# Editing a minibinder against a transglycosylase SLT domain-containing protein

The target is a transglycosylase SLT domain-containing protein.

Target sequence: MTTRLILALAGLALLTACAAPKTAPDEQPAMALVEHRIPLHPNETPELRQKINRWADHYQLPRGLVHRLAIRESTHRPWARNGPYYGLFQILPATARSMGFQGQPNDLLDADTNLQYALKYLKGAYMVSDGDWDSAIMWYAKGYYYEAKRKGMLVATGLRKG

Starting binder sequence: MEEVRKAYLKLLKSIDLEEFKKARKFMGSDLDLFMAKFNFGGEPSKEEFEKFFKKLNEFIEKFKEELSEEFLKEAKEFQEAFLKEVNE

Predicted structure:
């Protein structure tokens, strides 16, 4: 019984291999799809994407949300400055300091530095938004202290020590 | 100040991101610095509130026909809540 099943499965395996000629030339369609799954955004480099995705994963934020915020705030430009706002996510130095930043404001033009502190702040916005992306982007832009207070989340978001 | 904070929160919820972007561009750092006081659990001074409302009313007057009725209502109620607080 097992020997006949093996021969039948071997025949089926050969048919599967032959019956998937599209997948034989495309035998790496998953790799090709991963490589083309999300085209780079304007101004985004492969290195910048890797940094963004790593920090998004670090804070357990959806990568899509983080990229959507980067589009809105700077169009993926770590060098962006607008008034008192710095870098990839256009963070105020005071906001970054509330998230633990201890450097100089211009250090926030470094992508990793900006990501480290801006995404910590976005995580809090995401939490008070109950995972709604539009609300998280709104709260990031407007500040969420009193929303966090209303929800009893000041400690959870890091806006107050527990 | 509890009613003032409640009115502030309602105002934030009433403005959409495109209206808010216009307000940031028009009011500049006066908006951002005023809101930063709230964003860290602080309280703007009476003078800071008065400066903010002057700029807010200028923004509203300039963009009145592009602003939602809900935002206009909440902006009025926020200013009224502040005036009630300082008068009593």
């Amino acid at each position: 019984m097992t020997t006949r099943l093996i021969l039948a499965l071997a025949g089926l395996a050969l048919l599967t291999a032959c019956a998937a000629p599209k997948t034989a030339p495309d035998e790496q369609p998953a790799m090709a799809l991963v490589e083309h799954r999300i085209p780079l955004h304007p101004n985004e480099t492969p290195e910048l994407r890797q940094k963004i995705n790593r920090w998004a994963d670090h804070y357990q934020l959806p990568r899509g949300l983080v990229h959507r915020l980067a589009i809105r705030e700077s169009t993926h430009r770590p060098w962006a400055r607008n008034g008192p706002y710095y870098g990839l996510f256009q963070i105020l130095p005071a906001t970054a300091r509330s998230m633990g930043f201890q450097g100089q404001p211009n250090d926030l033009l470094d992508a990793d530095t900006n990501l480290q502190y801006a995404l910590k702040y976005l995580k809090g916005a995401y939490m008070v938004s109950d995972g709604d992306w539009d609300s998280a982007i709104m709260w990031y832009a407007k500040g969420y202290y009193y929303e966090a207070k209303r929800k009893g989340m000041l400690v959870a978001t890091g806006l107050r020590k527990g | 100040m509890e009613e003032v904070r409640k009115a502030y929160l309602k105002l934030l919820k009433s403005i959409d991101l495109e209206e808010f972007k216009k307000a940031r561009k028009f009011m500049g750092s006066d908006l951002d610095l005023f809101m930063a006081k709230f964003n860290f659990g602080g309280e703007p001074s009476k003078e800071e509130f008065e400066k903010f409302f002057k700029k807010l009313n200028e923004f509203i007057e300039k963009f009145k026909e592009e602003l939602s009725e809900e935002f206009l209502k909440e902006a009025k109620e926020f200013q009224e809540a502040f005036l009630k607080e300082v008068n009593e």

Every structure and binding outcome here is a computational prediction, and none comes from an experiment.

## Round 1: D32I

The edit replaces D32, in the binder's third helix, which hydrogen-bonds to and packs against Y85 in a target loop. Computed binding goes up, and the I32 variant becomes the working design.

Isoleucine gives up the hydrogen bond but lies against the target's P84, Y85 and L92. These side chains offer a largely nonpolar surface, which probably suits a hydrocarbon better than a carboxylate that is costly to strip of water.

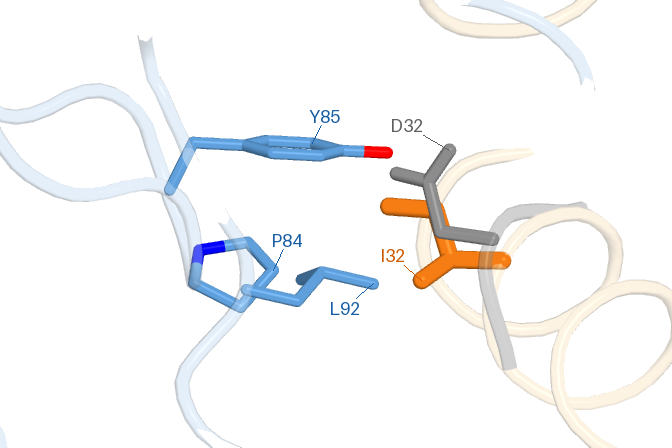
D32I beside target P84, Y85 and L92, with the old side chain in gray, the new one in orange and target residues in blue. The close-ups each come from a single predicted structure, whose polar contacts are dashed; the description keeps to bonds found in a majority of the models.

## Round 2: Y8H

In the binder's first helix, Y8 packs against the target's Y146. Histidine here is predicted to weaken binding, so tyrosine stays.

H8 makes no consistent contact with the target, perhaps because its smaller, more polar ring cannot cover Y146. Elsewhere, binder G42 loses its backbone hydrogen bond to Y146, and binder F40 trades contact with target A94 for L159.

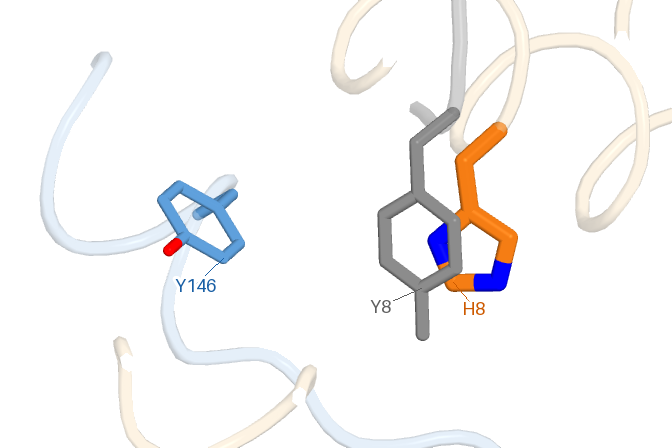
Y8H with target Y146.

## Round 3: L12V

Binder L12, also in helix 1, rests against the target's K142 and hydrogen-bonds to it through the backbone. With valine, computed binding is essentially unchanged, and the working design keeps leucine.

V12 preserves both interactions and also touches target W139. A backbone hydrogen bond needs no particular side chain, which may explain why the shorter residue is tolerated.

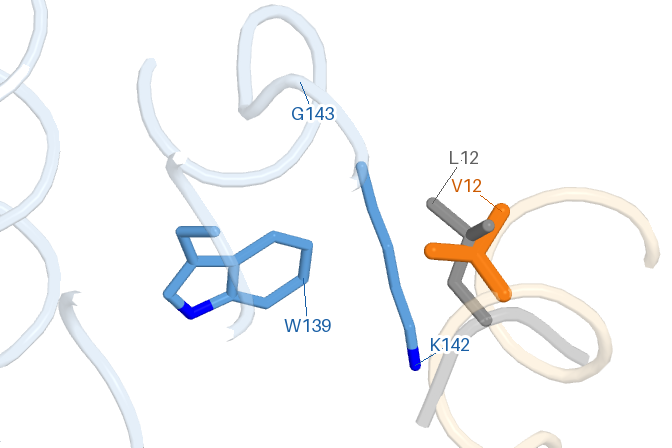
L12V near target W139, K142 and G143.

## Round 4: F20Y

This edit adds a hydroxyl to F20, which packs from the binder's second helix onto target A141 and K142. The modelled interface deteriorates, and the edit is dropped.

Y20 retains that packing and gains a hydrogen bond to the A141 backbone. The new bond may not repay the cost of desolvating a polar group and fitting it into this spot.

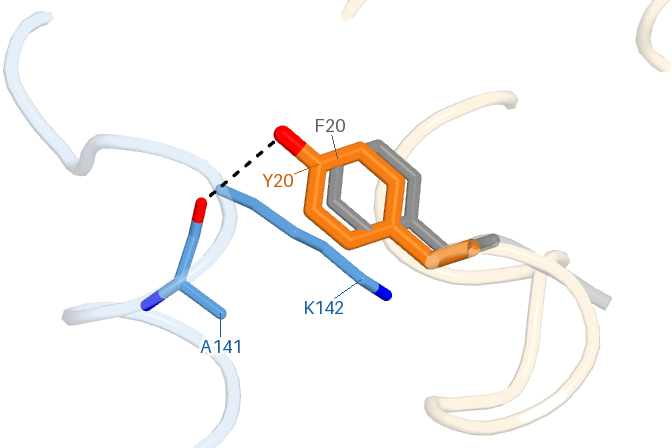
F20Y against target A141 and K142.

## Round 5: F40Y

The same substitution is made at F40 in binder helix 3, whose ring lies on target A94, T95 and S98. It is predicted to destabilize the complex severely, so F40 remains.

Y40 keeps these neighbors and adds hydrogen bonds to T95 and to the backbone of A94 and T95. Those contacts do not explain the loss. One possibility is that the longer, rigid side chain fits only by straining the rest of the interface.

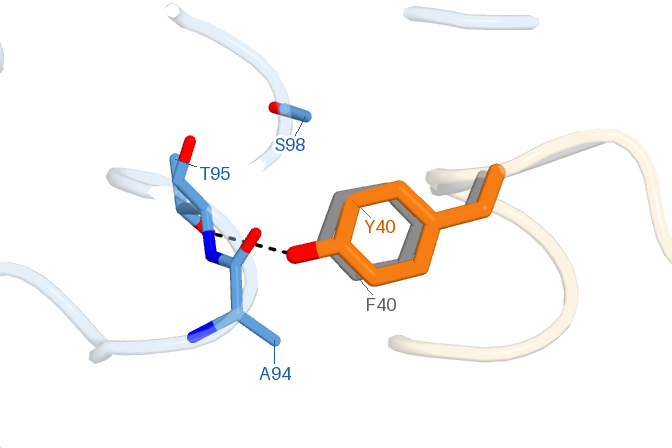
F40Y alongside target A94, T95 and S98.

## Round 6: R24L

From binder helix 2, R24 packs against the target's Y85. Leucine is expected to reduce affinity sharply and is not carried forward.

The variant has no reliably predicted position on the target, so its contacts cannot be interpreted. Arginine's reach and positive charge can both favor an interaction with an aromatic ring, and losing them may be the cause.

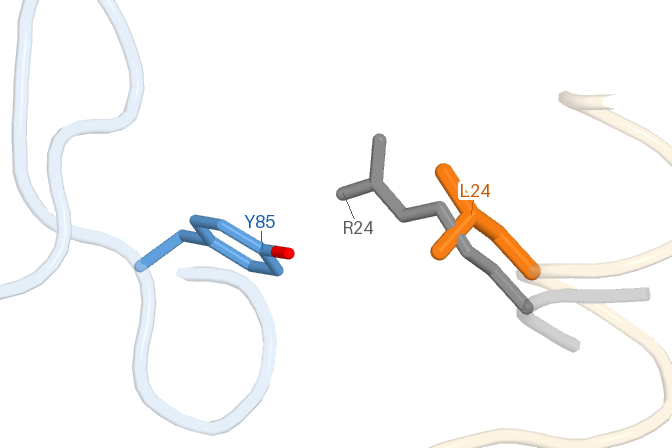
R24L with target Y85.

## Round 7: L17I

Binder L17, in helix 2, leans on the target's R72. Computed binding goes down with its isomer isoleucine, and leucine is retained.

I17 still packs on R72, so the contacts offer no clear explanation. Isoleucine branches closer to the backbone, which may suit the helix or the available space less well.

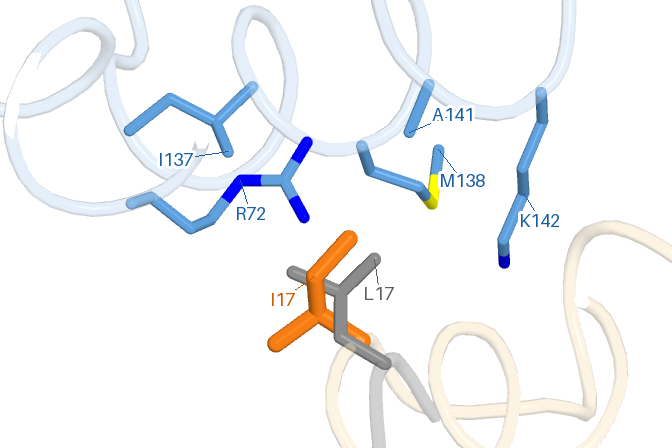
L17I among target R72, I137, M138, A141 and K142.

## Round 8: I32V

Valine shortens binder I32, which covers target P84, Y85 and L92. The modelled interface neither improves nor deteriorates appreciably, and I32 stays.

V32 reaches the same residues. Together with round 1, this suggests that nonpolar character matters more here than exact length.

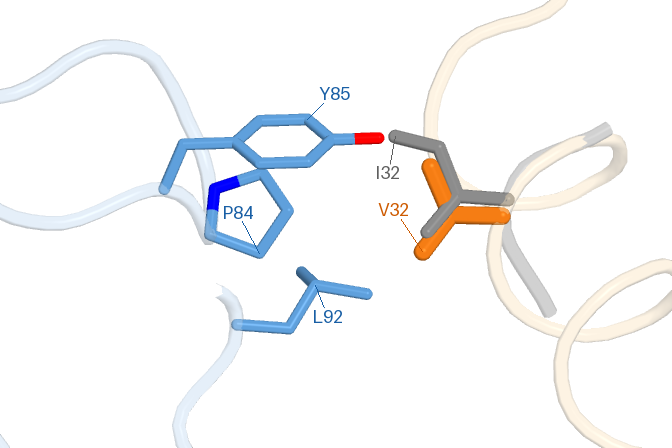
I32V against target P84, Y85 and L92.

## Round 9: R5E

In binder helix 1, R5 packs on and hydrogen-bonds to target Y146, while its positive charge sits near that of target K149. Reversing the charge is predicted to strengthen binding, and E5 joins the working design.

Glutamate loses the hydrogen bond but still packs on Y146, and it forms a salt bridge with K149. Turning repulsion into attraction is the likeliest source of the gain. Binder L9 and L12 also pick up contacts with target R150 and W139 respectively, while binder L17 eases away from target R72.

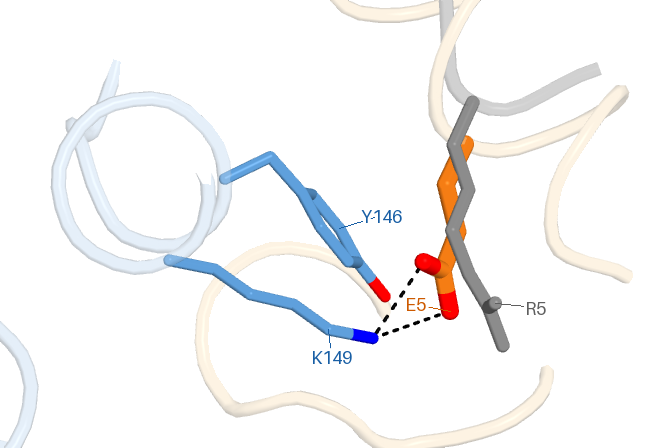
R5E near target Y146 and K149.

## Round 10: K64R

K64 lies in the binder's fourth helix and has no lasting contact with the target. Arginine leaves computed binding about where it was, and the edit is not kept.

R64 does not engage the target either. A swap that conserves charge away from the interface probably has little to act on.

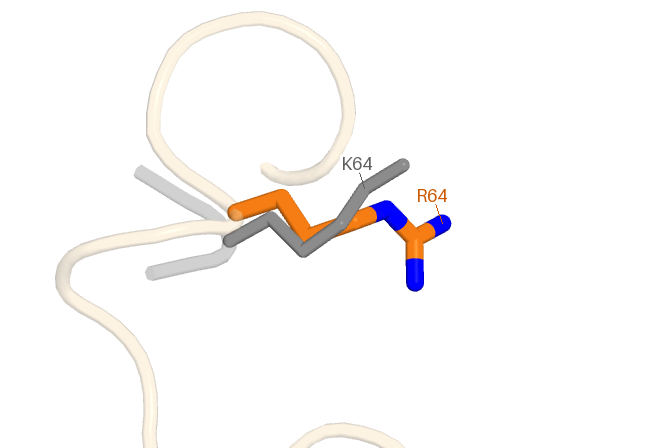
K64R, with no target residue close enough to be drawn.

## Round 11: L17F

In the current working design, binder L17 only grazes target R72, I137 and A141. Enlarging it to phenylalanine is predicted to destabilize the complex, so leucine stays.

F17 packs on target R72 and M138, yet the closer contact does not help. As with isoleucine, side-chain shape may be the problem, since a rigid ring could nudge neighboring residues out of place.

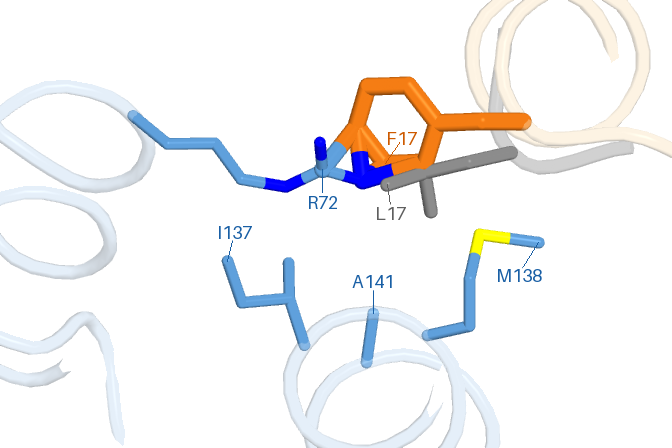
L17F beside target R72, I137, M138 and A141.

## Round 12: R24K

Lysine replaces binder R24, which still packs on target Y85. Expected affinity hardly moves, and the working design keeps arginine.

K24 only brushes Y85. Binder L9 and L12 lose their contacts with target R150 and W139, and binder K21 no longer sits near the like charge of target R72. Because lysine is tolerated and leucine is not, a long, positively charged side chain seems to matter more than tight packing on Y85.

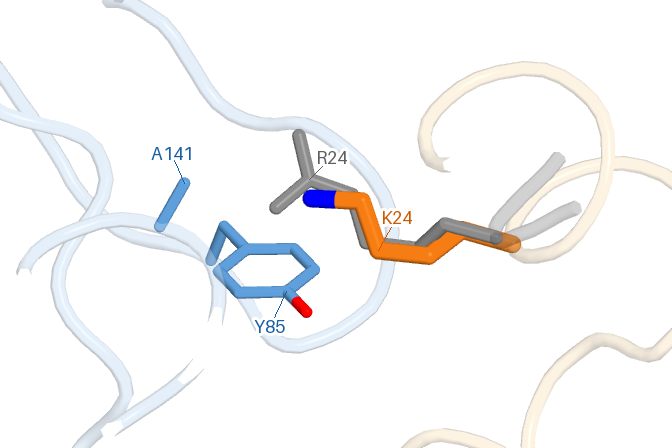
R24K near target Y85 and A141.

## Round 13: N39F/F40G

Adjacent residues in binder helix 3 change together. N39 hydrogen-bonds to the backbone of target K142 and packs on G143, while F40 covers target A94, T95 and S98. The pair is predicted to weaken binding, and both edits are discarded.

F39 packs on K142 and G143 but cannot form the side-chain hydrogen bond. G40 gives up the ring's contacts and just skims target Y145, and glycine also tends to loosen helices. Either edit could be responsible, or both.

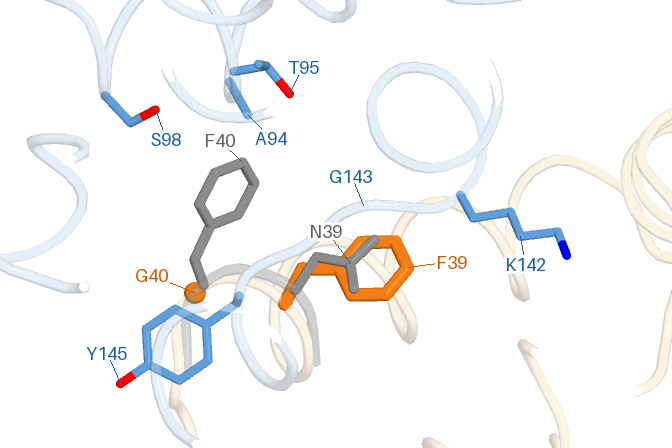
N39F/F40G with target A94, T95, S98, K142, G143 and Y145.

## Round 14: F20K

Binder F20, still packed on target A141 and K142, becomes lysine. Computed binding goes down steeply, and F20 is retained.

The prediction no longer settles on a trustworthy arrangement of the complex. A plausible cause is that lysine puts a positive charge into a nonpolar contact right beside K142. This agrees with the earlier result for tyrosine, a milder increase in polarity.

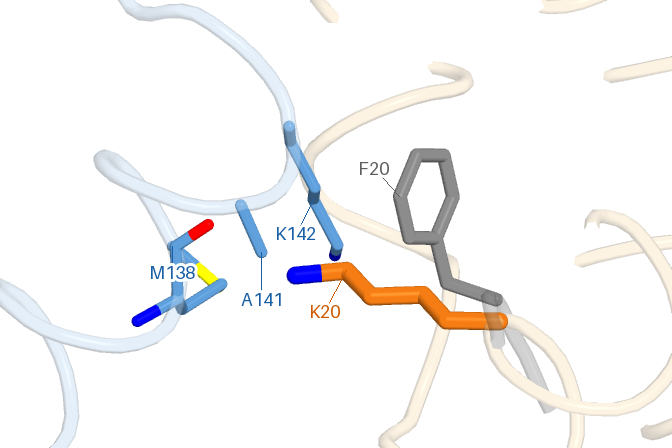
F20K laid onto the working design's pose, near target M138, A141 and K142.

## Round 15: F38M

F38, in binder helix 3, packs on the target's Y146. With methionine the modelled interface improves, and M38 is carried forward.

The partner is still Y146, but a flexible chain may settle against it more easily than a rigid ring, particularly with binder E5 and Y8 sharing that tyrosine. Changes elsewhere could contribute: binder L17 regains its packing on target R72, and binder K21 is no longer close to that arginine's like charge.

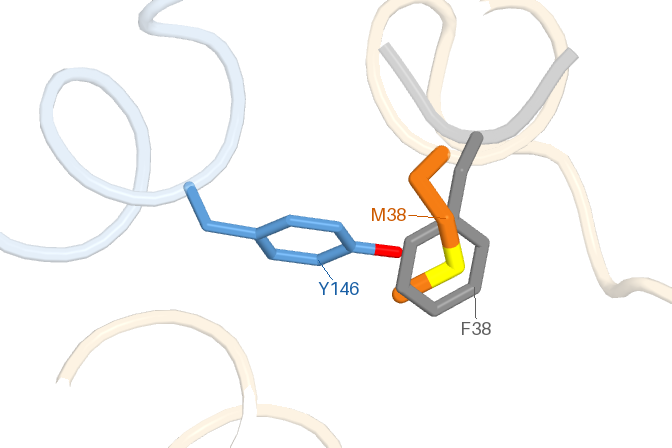
F38M against target Y146.

## Round 16: L17P

Binder L17 now packs on target R72 and M138. Proline in its place is expected to reduce affinity, and leucine stays.

P17 keeps M138 but loses R72, and its ring constrains the backbone. Isoleucine and phenylalanine both touch R72 and also fare worse, so that lost contact is unlikely to be the whole story. Leucine's shape appears to fit best among those tried.

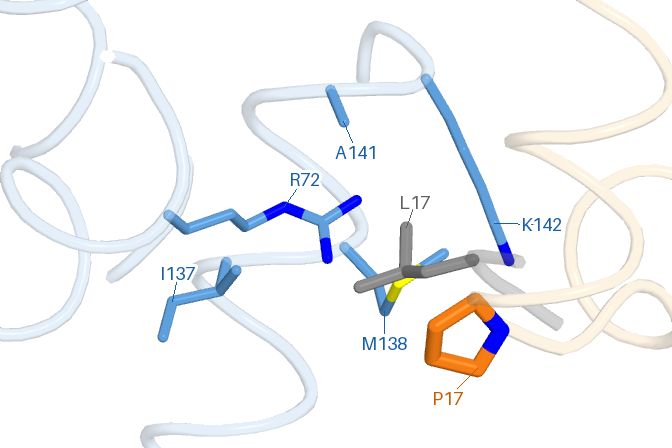
L17P among target R72, I137, M138, A141 and K142.

## Round 17: F20L/F40Q

Two binder phenylalanines are replaced: F20, which rests on target A141 and K142, and F40, which rests on target A94, T95 and S98. Together the edits are predicted to stabilize the complex, and both enter the working design.

L20 keeps the same partners and remains nonpolar, unlike tyrosine or lysine. Q40 exchanges the ring's packing for a hydrogen bond to the A94 backbone. Y40 also bonded there, so any advantage may lie in glutamine's slimmer, more flexible shape. Binder R24 gains hydrogen bonds to target Y85 and the A141 backbone, possibly using room freed at position 20. Neither edit is tested alone, so the credit belongs to the pair.

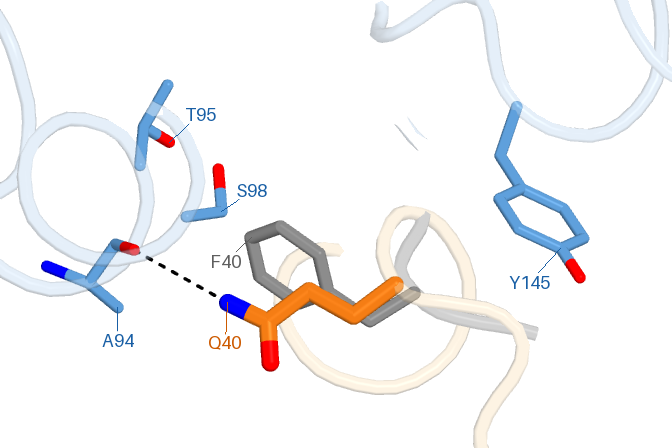
F40Q beside target A94, T95, S98 and Y145.

## The final design and what the target favors

The best design overall carries R5E/F20L/D32I/F38M/F40Q. Its interface is confidently modelled, and its predicted binding is far stronger than that of the starting binder.

Final binder sequence: MEEVEKAYLKLLKSIDLEELKKARKFMGSDLILFMAKMNQGGEPSKEEFEKFFKKLNEFIEKFKEELSEEFLKEAKEFQEAFLKEVNE

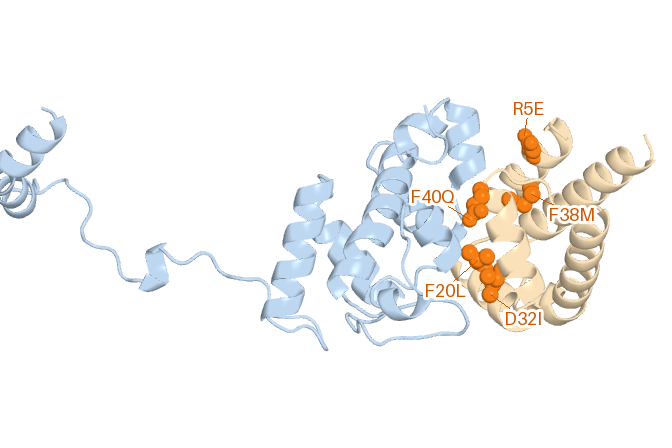
The whole final complex, with the target in pale blue, the binder in pale orange and side chains that differ from the start as orange spheres.

Much of the modelled interface centers on the target's stretch from M138 to R150. Around target Y146, the predictions favor tyrosine at binder position 8, methionine at 38, and a glutamate at 5 that pairs with target K149. Target K142 takes hydrogen bonds from the backbone of binder L12 and I15 and, on its own backbone, from binder N39. Position 12 accepts leucine or valine. Binder L9, K13 and M35 also contribute contacts, including a salt bridge from K13 to target E147, but no edit tests them.

On the target's P84, Y85 and L92 patch, the predictions favor a branched nonpolar residue at binder position 32, with a long, positively charged one nearby at 24. They favor leucine at 17, by target R72 and M138, and a nonpolar side chain at 20, against target A141 and K142. Glutamine at 40, by target A94, is supported only in combination with L20.

The predictions argue against a positive charge facing target K149, aspartate on the nonpolar patch, and hydroxyl or charged groups at binder position 20. They also disfavor histidine at 8, isoleucine, phenylalanine or proline at 17, leucine at 24, tyrosine at 40, and the N39F/F40G pair. Extra hydrogen bonds or closer contacts do not guarantee a predicted gain, which seems to depend more on matching each site's shape, polarity and charge.